A two-helix minibinder on a methyltransferase-family protein

A phenylalanine on one of the target's helices stands out at this site: a large, greasy, aromatic side chain, with a second phenylalanine just before it in the sequence. The target is a Macrocin-O-methyltransferase family protein from Synechococcus sp. NOUM97013, and the sequence shown may be only one domain of it. The binder is a 71-residue minibinder.

Target sequence: MVECGVWYGFFARTTLKLFQEREINVLFHLIDLFGQDQTFFKGKGKFNEYSDESILNAVNSRFKNYNVEIHQGLIPDVFNLPSIQSIKKISFLSCDLNGAKAEKDALEFFFPKLAVGGIVYADDYGCQGYEESRKVFDEMLSDTCIPLKTLHSPALFLKIKD
Starting binder sequence: PSQIEITLYLLVILIVYIAFKRKMKKKAKKISKIKDPKERKKEFIKLYKKFKDSESDFAKLAFRIIDDFFD

A model of the two together, with the target as the first chain:
Amino acid sequence: MVECGVWYGFFARTTLKLFQEREINVLFHLIDLFGQDQTFFKGKGKFNEYSDESILNAVNSRFKNYNVEIHQGLIPDVFNLPSIQSIKKISFLSCDLNGAKAEKDALEFFFPKLAVGGIVYADDYGCQGYEESRKVFDEMLSDTCIPLKTLHSPALFLKIKD
Amino acid sequence: PSQIEITLYLLVILIVYIAFKRKMKKKAKKISKIKDPKERKKEFIKLYKKFKDSESDFAKLAFRIIDDFFD
């Protein structure tokens, strides 16, 4: 399972809690800057403004007892890590990135690895100002996925074929 | 566990998560309009603490839905 754009990992931590209680062993890959370069997120209010502690330290603490790999870096450059290059098949991909270029790079790398029956979560798909990101998801996913669109963001894409 | 079982669990968790994240985003948008940087940061710290403290309630709701419909 892969999350691109994580923040404090509320989804990943809840999912891992559920799966641990049901004895389902999954690995979550968490991929974010974790506040490393504030200039990319200026005006978004997602990083360091919400806490006295660093985002990376908070995430490390929150996931201490969970099956995760935390990858700090800029997309797509972070994908050169051997630990990310070794990912062959995934059941879930979350995209919560700030631009169409990063969304496209994440989809190009991870969507071919998504199993049939897997889900893509597109956080900003229905938002005003994210029309370029919407086009990326539509172009890359429409042939092989069934979209489940909300009245707002987000959208879910269920992969039905390769 | 089968991919179908994993997908069904994820769909339940995602429905609950979408509602949780939408509530958080709505409150964060209101706080972002505060002009005083010190007051804005104080309100963001409060919001984060509230959502971190409520995370167990979110997880319990997702567990209860799964237990009621899939077991």

That residue is target Phe11, and its neighbor is Phe10. In the starting model, binder Ile13, Leu14 and Tyr17, all on helix 1, pack against Phe11. Around this greasy center the target offers charge: Arg13, Arg22 and Arg62 on its helices, and Asp123 and Asp124 in a loop. Both the structures and the verdicts on binding here come from computation; nothing was measured in a laboratory. Each variant is compared with the current lead, which at first is the starting design.

1. The first variant makes one change on binder helix 2, E55Y. It ranks level with the current lead, which stays in place. Glu55 packs on target Phe10 and forms salt bridges with Arg13 and Arg62. Tyr55 gives up both salt bridges and packs on Phe10 and Thr14, while the whole binder shifts somewhat in the model. A plausible reading is that aromatic packing makes up for the lost charge pairs.

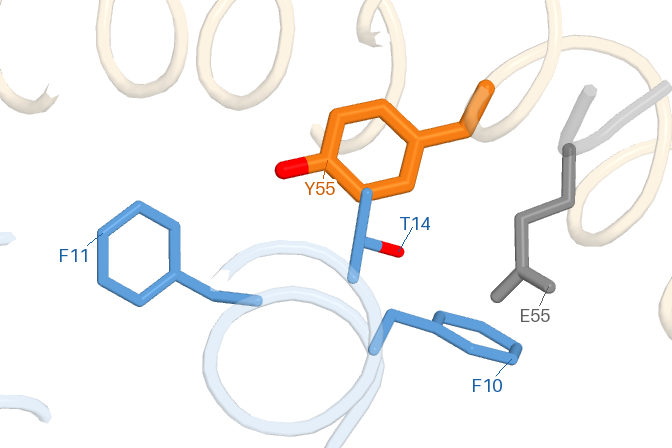
Close-up of E55Y with target Phe10, Phe11 and Thr14; the old side chain is gray, the new one orange and the target's residues blue. These views use one predicted model apiece and draw its polar contacts as dashes; the text goes by what most predictions agree on, which may be fewer bonds.

2. Near the start of helix 2, the next variant carries F44K. Computed binding holds steady, so the lead is unchanged. Phe44 packs on target Tyr50; Lys44 has no lasting contact with the target. The Tyr50 contact probably contributes little to the prediction.

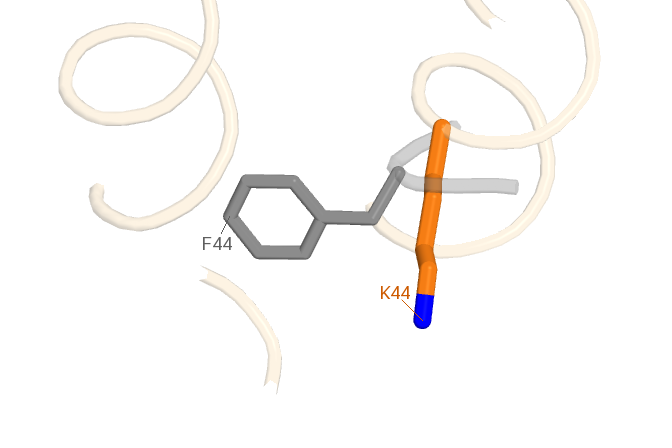
Close-up of F44K, with no target residue near enough to be drawn.

3. This variant combines Q3D + L10R + I66V + D67E. It underperforms the current lead in silico by a wide margin and is dropped. In the lead, binder Gln3 packs on target Ser91 and Gly117, Leu10 on Met1, Phe19 and Phe92, and Ile66 on Leu18, while Asp67 pairs with Arg22. The model cannot place the changed binder with confidence, so there are no new contacts to interpret. Putting a charged arginine where leucine met greasy residues is a likely problem, but the four changes were not separated.

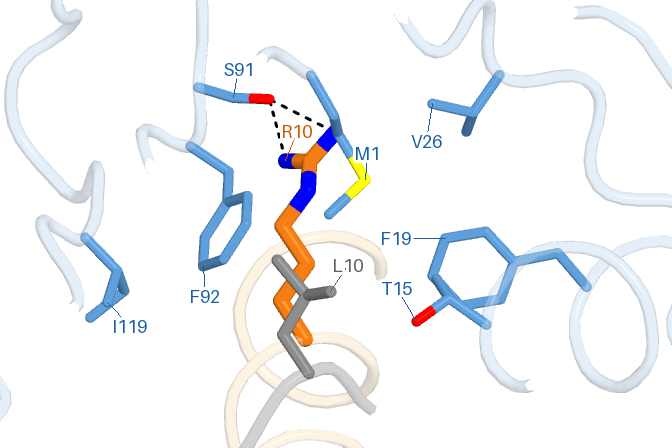
Close-up of L10R with target Met1, Thr15, Phe19, Val26, Ser91, Phe92 and Ile119.

4. Here the changes are Q3V + Y17F + K41N + I66W. Together they leave the predicted ranking where it was, and the lead stands. Val3 still packs on target Gly117 but exchanges Ser91 for Ala115. Phe17 keeps Tyr17's packing on Phe11 and Tyr121, which suggests that the aromatic ring matters more there than the hydroxyl. Trp66 moves from Leu18 to Phe19 and Arg22, and position 41 has only marginal contacts either way.

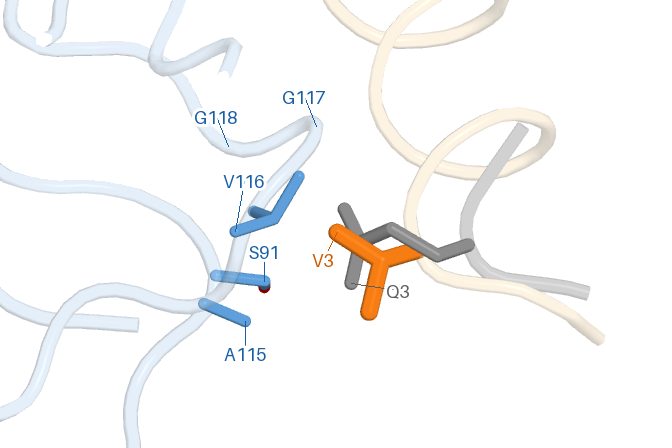
Close-up of Q3V with target Ser91, Ala115, Val116, Gly117 and Gly118.

5. The next variant joins I13L + I18M + K25N + K52P. It is on a par with the current lead and is not carried forward. Leu13 repeats Ile13's packing on target Phe11, Thr15 and Leu18, as might be expected of two greasy side chains of the same size. Met18 keeps Tyr121 and Pro154 and adds Thr150 and Leu156. Asn25 loses Lys25's salt bridge with Asp123, and Pro52 has no steady contact. Any gain or loss from one change could be masked by another.

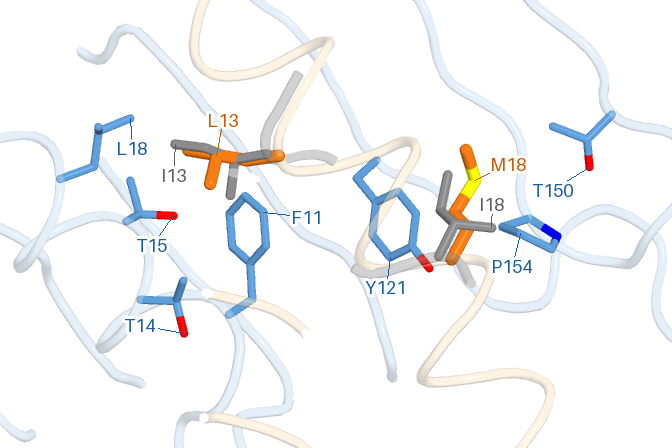
Close-up of I13L and I18M with target Phe11, Thr14, Thr15, Leu18, Tyr121, Thr150 and Pro154.

6. K25R, near the end of helix 1, is tested alone. The predicted ranking barely moves, so lysine stays in the lead. Lys25 pairs with target Asp123; Arg25 pairs with both Asp123 and Asp124 and adds a hydrogen bond to Ser153. The extra contacts look favorable, yet they don't translate into a better prediction.

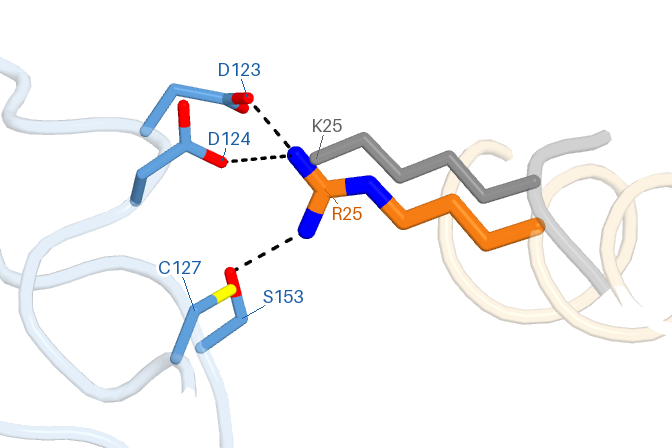
Close-up of K25R with target Asp123, Asp124, Cys127 and Ser153.

7. K25R returns, now in company: K25R + K52L + A59D + A62V. This variant ranks higher than the current lead and replaces it, so all four changes are carried forward. Arg25 again reaches Asp123 and Asp124. Leu52 packs on target Tyr8, where Lys52 had only marginal contacts. Asp59 forms salt bridges with Arg13 and Lys17 and a hydrogen bond to Thr14, which Ala59 could not do. Val62, like Ala62, has no steady contact. Since K25R alone made no difference, the gain probably depends on the other changes or on the combination; which one matters is unresolved.

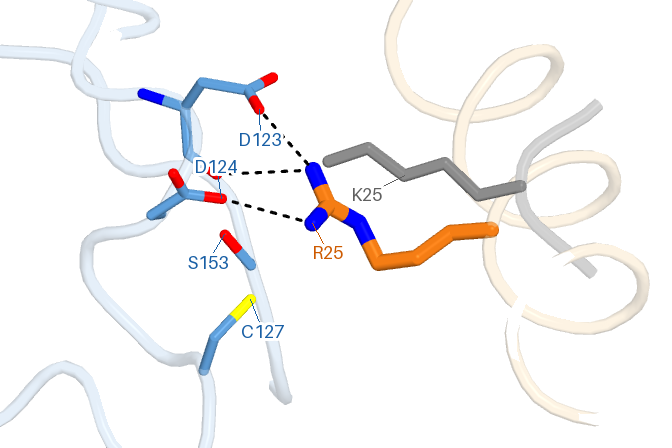
Close-up of K25R in the four-change variant, with target Asp123, Asp124, Cys127 and Ser153.

8. Position 55 is changed again, this time to glutamine: E55Q. It is predicted to strengthen binding and becomes the current lead. Glu55 has salt bridges with target Arg13 and Arg62. Gln55 loses them but still packs on Phe10 and Arg13, and it gains hydrogen bonds to Thr14, Arg62 and the backbone of Phe10. One inference is that a neutral, polar side chain suits this mixed patch, where not every neighbor is charged.

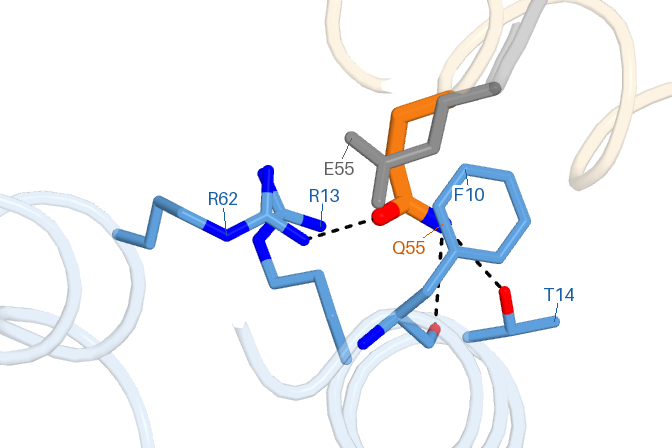
Close-up of E55Q with target Phe10, Arg13, Thr14 and Arg62.

9. I45N places a polar side chain early in helix 2. Computed binding stays about where it was, and the lead keeps its isoleucine. Ile45 packs on target Asp52, whereas Asn45 only comes near Tyr50. A greasy side chain against an aspartate is not an obvious match, which may be why losing it costs so little.

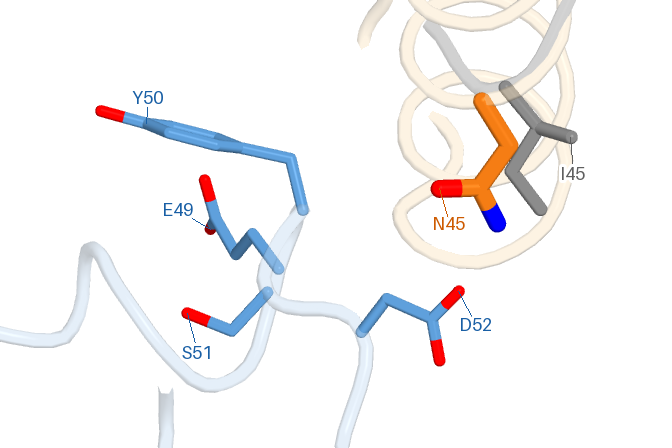
Close-up of I45N with target Glu49, Tyr50, Ser51 and Asp52.

10. The next variant carries R25K + L52K + Q55E + D59A, returning four positions to their starting residues while keeping Val62. Computed binding goes down sharply, and the lead holds. Lys25 keeps only the salt bridge with target Asp123. Lys52 loses the packing on Tyr8, Glu55 trades its hydrogen bonds for salt bridges with Arg13 and Arg62, and Ala59 loses its polar contacts with Arg13 and Thr14. The drop fits the idea that these residues matter as a set, but it doesn't divide the credit among them.

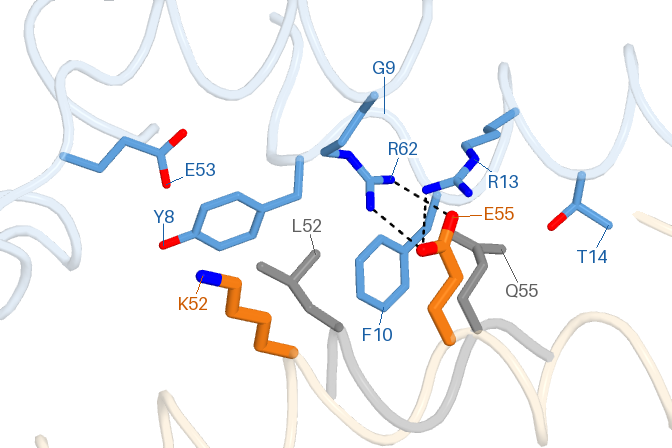
Close-up of Q55E and L52K with target Tyr8, Gly9, Phe10, Arg13, Thr14, Glu53 and Arg62.

11. L52I swaps one greasy side chain for another of equal size. The two rank side by side, and leucine remains. Leu52 packs on target Tyr8; Ile52 does too, and also touches Arg62. Their similar chemistry probably explains the tie.

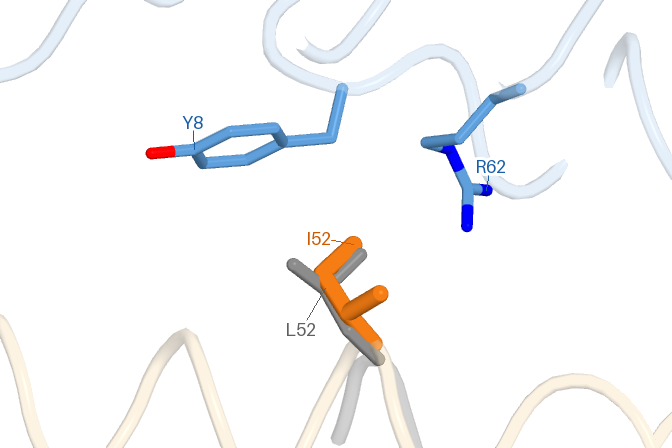
Close-up of L52I with target Tyr8 and Arg62.

12. F51D puts a negative charge in place of an aromatic ring on helix 2. It ranks lower than the current lead and is set aside. Both Phe51 and Asp51 come only marginally near target Phe10, so the direct contacts don't explain the result. Elsewhere, binder Gln3 loses its hydrogen bond to Ser91 and its packing on Ala115, while Asp59 gains a salt bridge with Lys17.

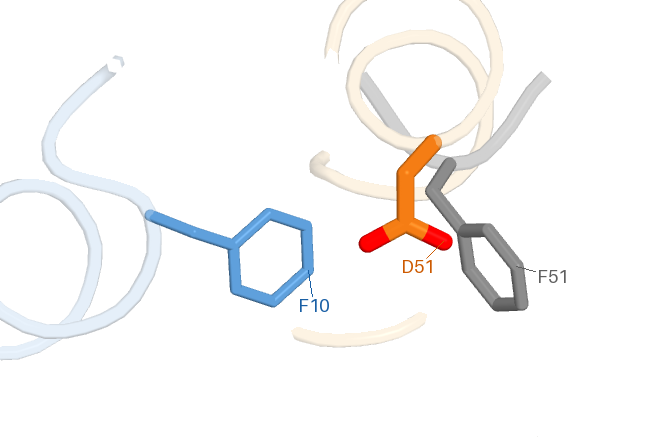
Close-up of F51D with target Phe10.

13. With Y48D, the same kind of swap is made three residues earlier. This time the prediction is essentially unchanged, and tyrosine stays. Tyr48 packs on target Trp7 and Tyr50; Asp48 instead packs on Tyr8 and forms a hydrogen bond with it. The new polar contact may offset the lost aromatic packing.

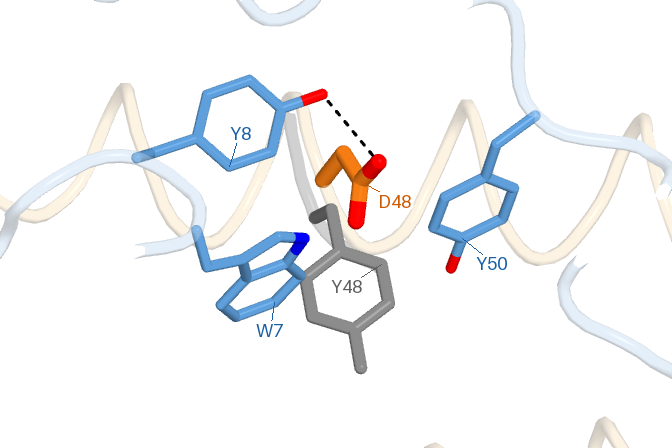
Close-up of Y48D with target Trp7, Tyr8 and Tyr50.

14. Y9S trims a large side chain on helix 1 to a small one. The variant is predicted to weaken binding, so Tyr9 is retained. Tyr9 packs on target Leu18, Phe19, Arg22 and Ile24 and has a hydrogen bond to Arg22; Ser9 keeps only Phe19. Binder Glu5 gains a salt bridge with Arg22, but this apparently does not compensate. Serine is likely too small to cover the same surface.

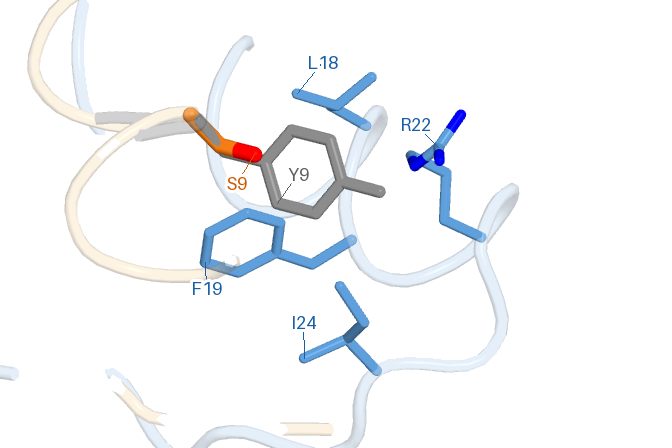
Close-up of Y9S with target Leu18, Phe19, Arg22 and Ile24.

15. This variant makes four changes, L10F + K21A + I45P + F63M. It falls far below the current lead in silico and is rejected. Phe10 of the binder packs on more target residues than Leu10 did, adding Phe11, Thr15 and Phe19 to Met1 and Phe92. Met63 keeps Phe63's contacts with Lys17, Leu18 and Glu21. Ala21, however, loses the salt bridges Lys21 made with Asp96 and Asp123, and proline at position 45 may disturb the helix. The cause cannot be pinned on any one change.

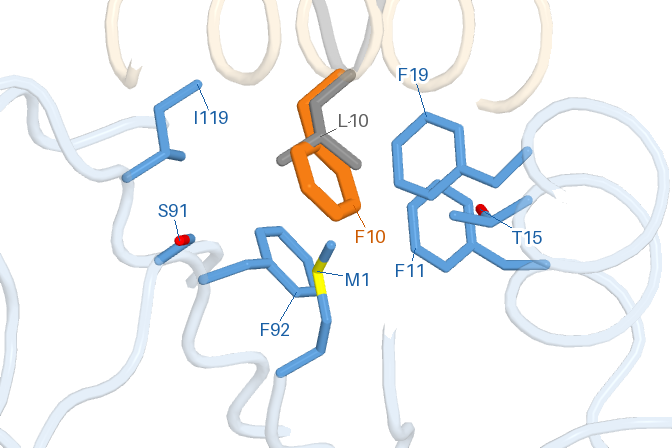
Close-up of L10F with target Met1, Phe11, Thr15, Phe19, Ser91, Phe92 and Ile119.

16. Y17H tests a different ring on helix 1, beside the target's phenylalanine pair. It underperforms the current lead in silico, and tyrosine stays. Tyr17 packs on both Phe10 and Phe11, while His17 keeps only Phe11. Histidine's smaller, more polar ring probably suits this greasy surface less well.

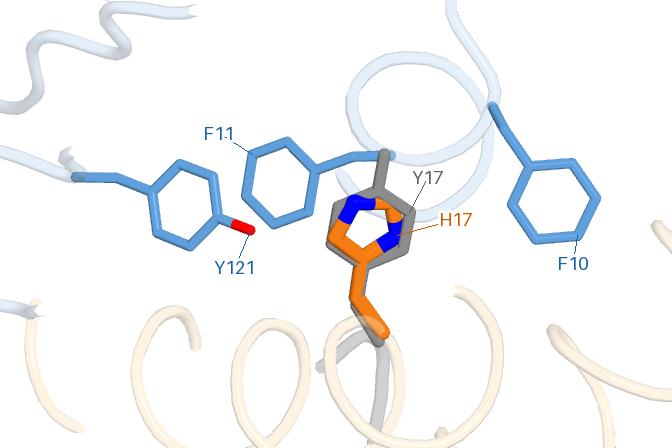
Close-up of Y17H with target Phe10, Phe11 and Tyr121.

The overall best is therefore the variant that became the lead with E55Q. It differs from the start by K25R + K52L + E55Q + A59D + A62V, and it ranks far higher than the starting design in silico.

Final binder sequence: PSQIEITLYLLVILIVYIAFKRKMRKKAKKISKIKDPKERKKEFIKLYKKFLDSQSDFDKLVFRIIDDFFD

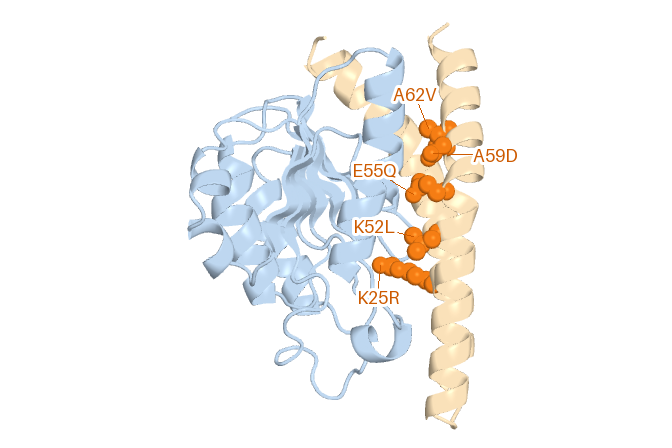
The whole final complex, with the target pale blue, the binder pale orange and the side chains that differ from the start as orange spheres.

What the predictions favor for this target is a greasy, aromatic-rich helix 1 and a helix 2 that mixes polar and greasy contacts. On helix 1, position 9 wants a large side chain such as tyrosine to cover Leu18, Phe19, Arg22 and Ile24, and serine falls short. Position 17 wants an aromatic ring that suits Phe11: tyrosine does well, phenylalanine was tolerated alongside other changes, and histidine is disfavored. Leucine at 10 and lysine at 21 look worth keeping, though their replacements were tested only within groups. On helix 2, glutamine is favored over glutamate at 55 in the improved design. Leucine or isoleucine at 52 and aspartate at 59 belong to the best set, but their separate shares are unknown, as is that of arginine at 25. Positions 44, 45 and 48 tolerate single polar or charged replacements, so they seem to carry less of the interface. The things to avoid are shrinking Tyr9, placing aspartate at 51, and, more tentatively, putting a charge at position 10 or proline at 45.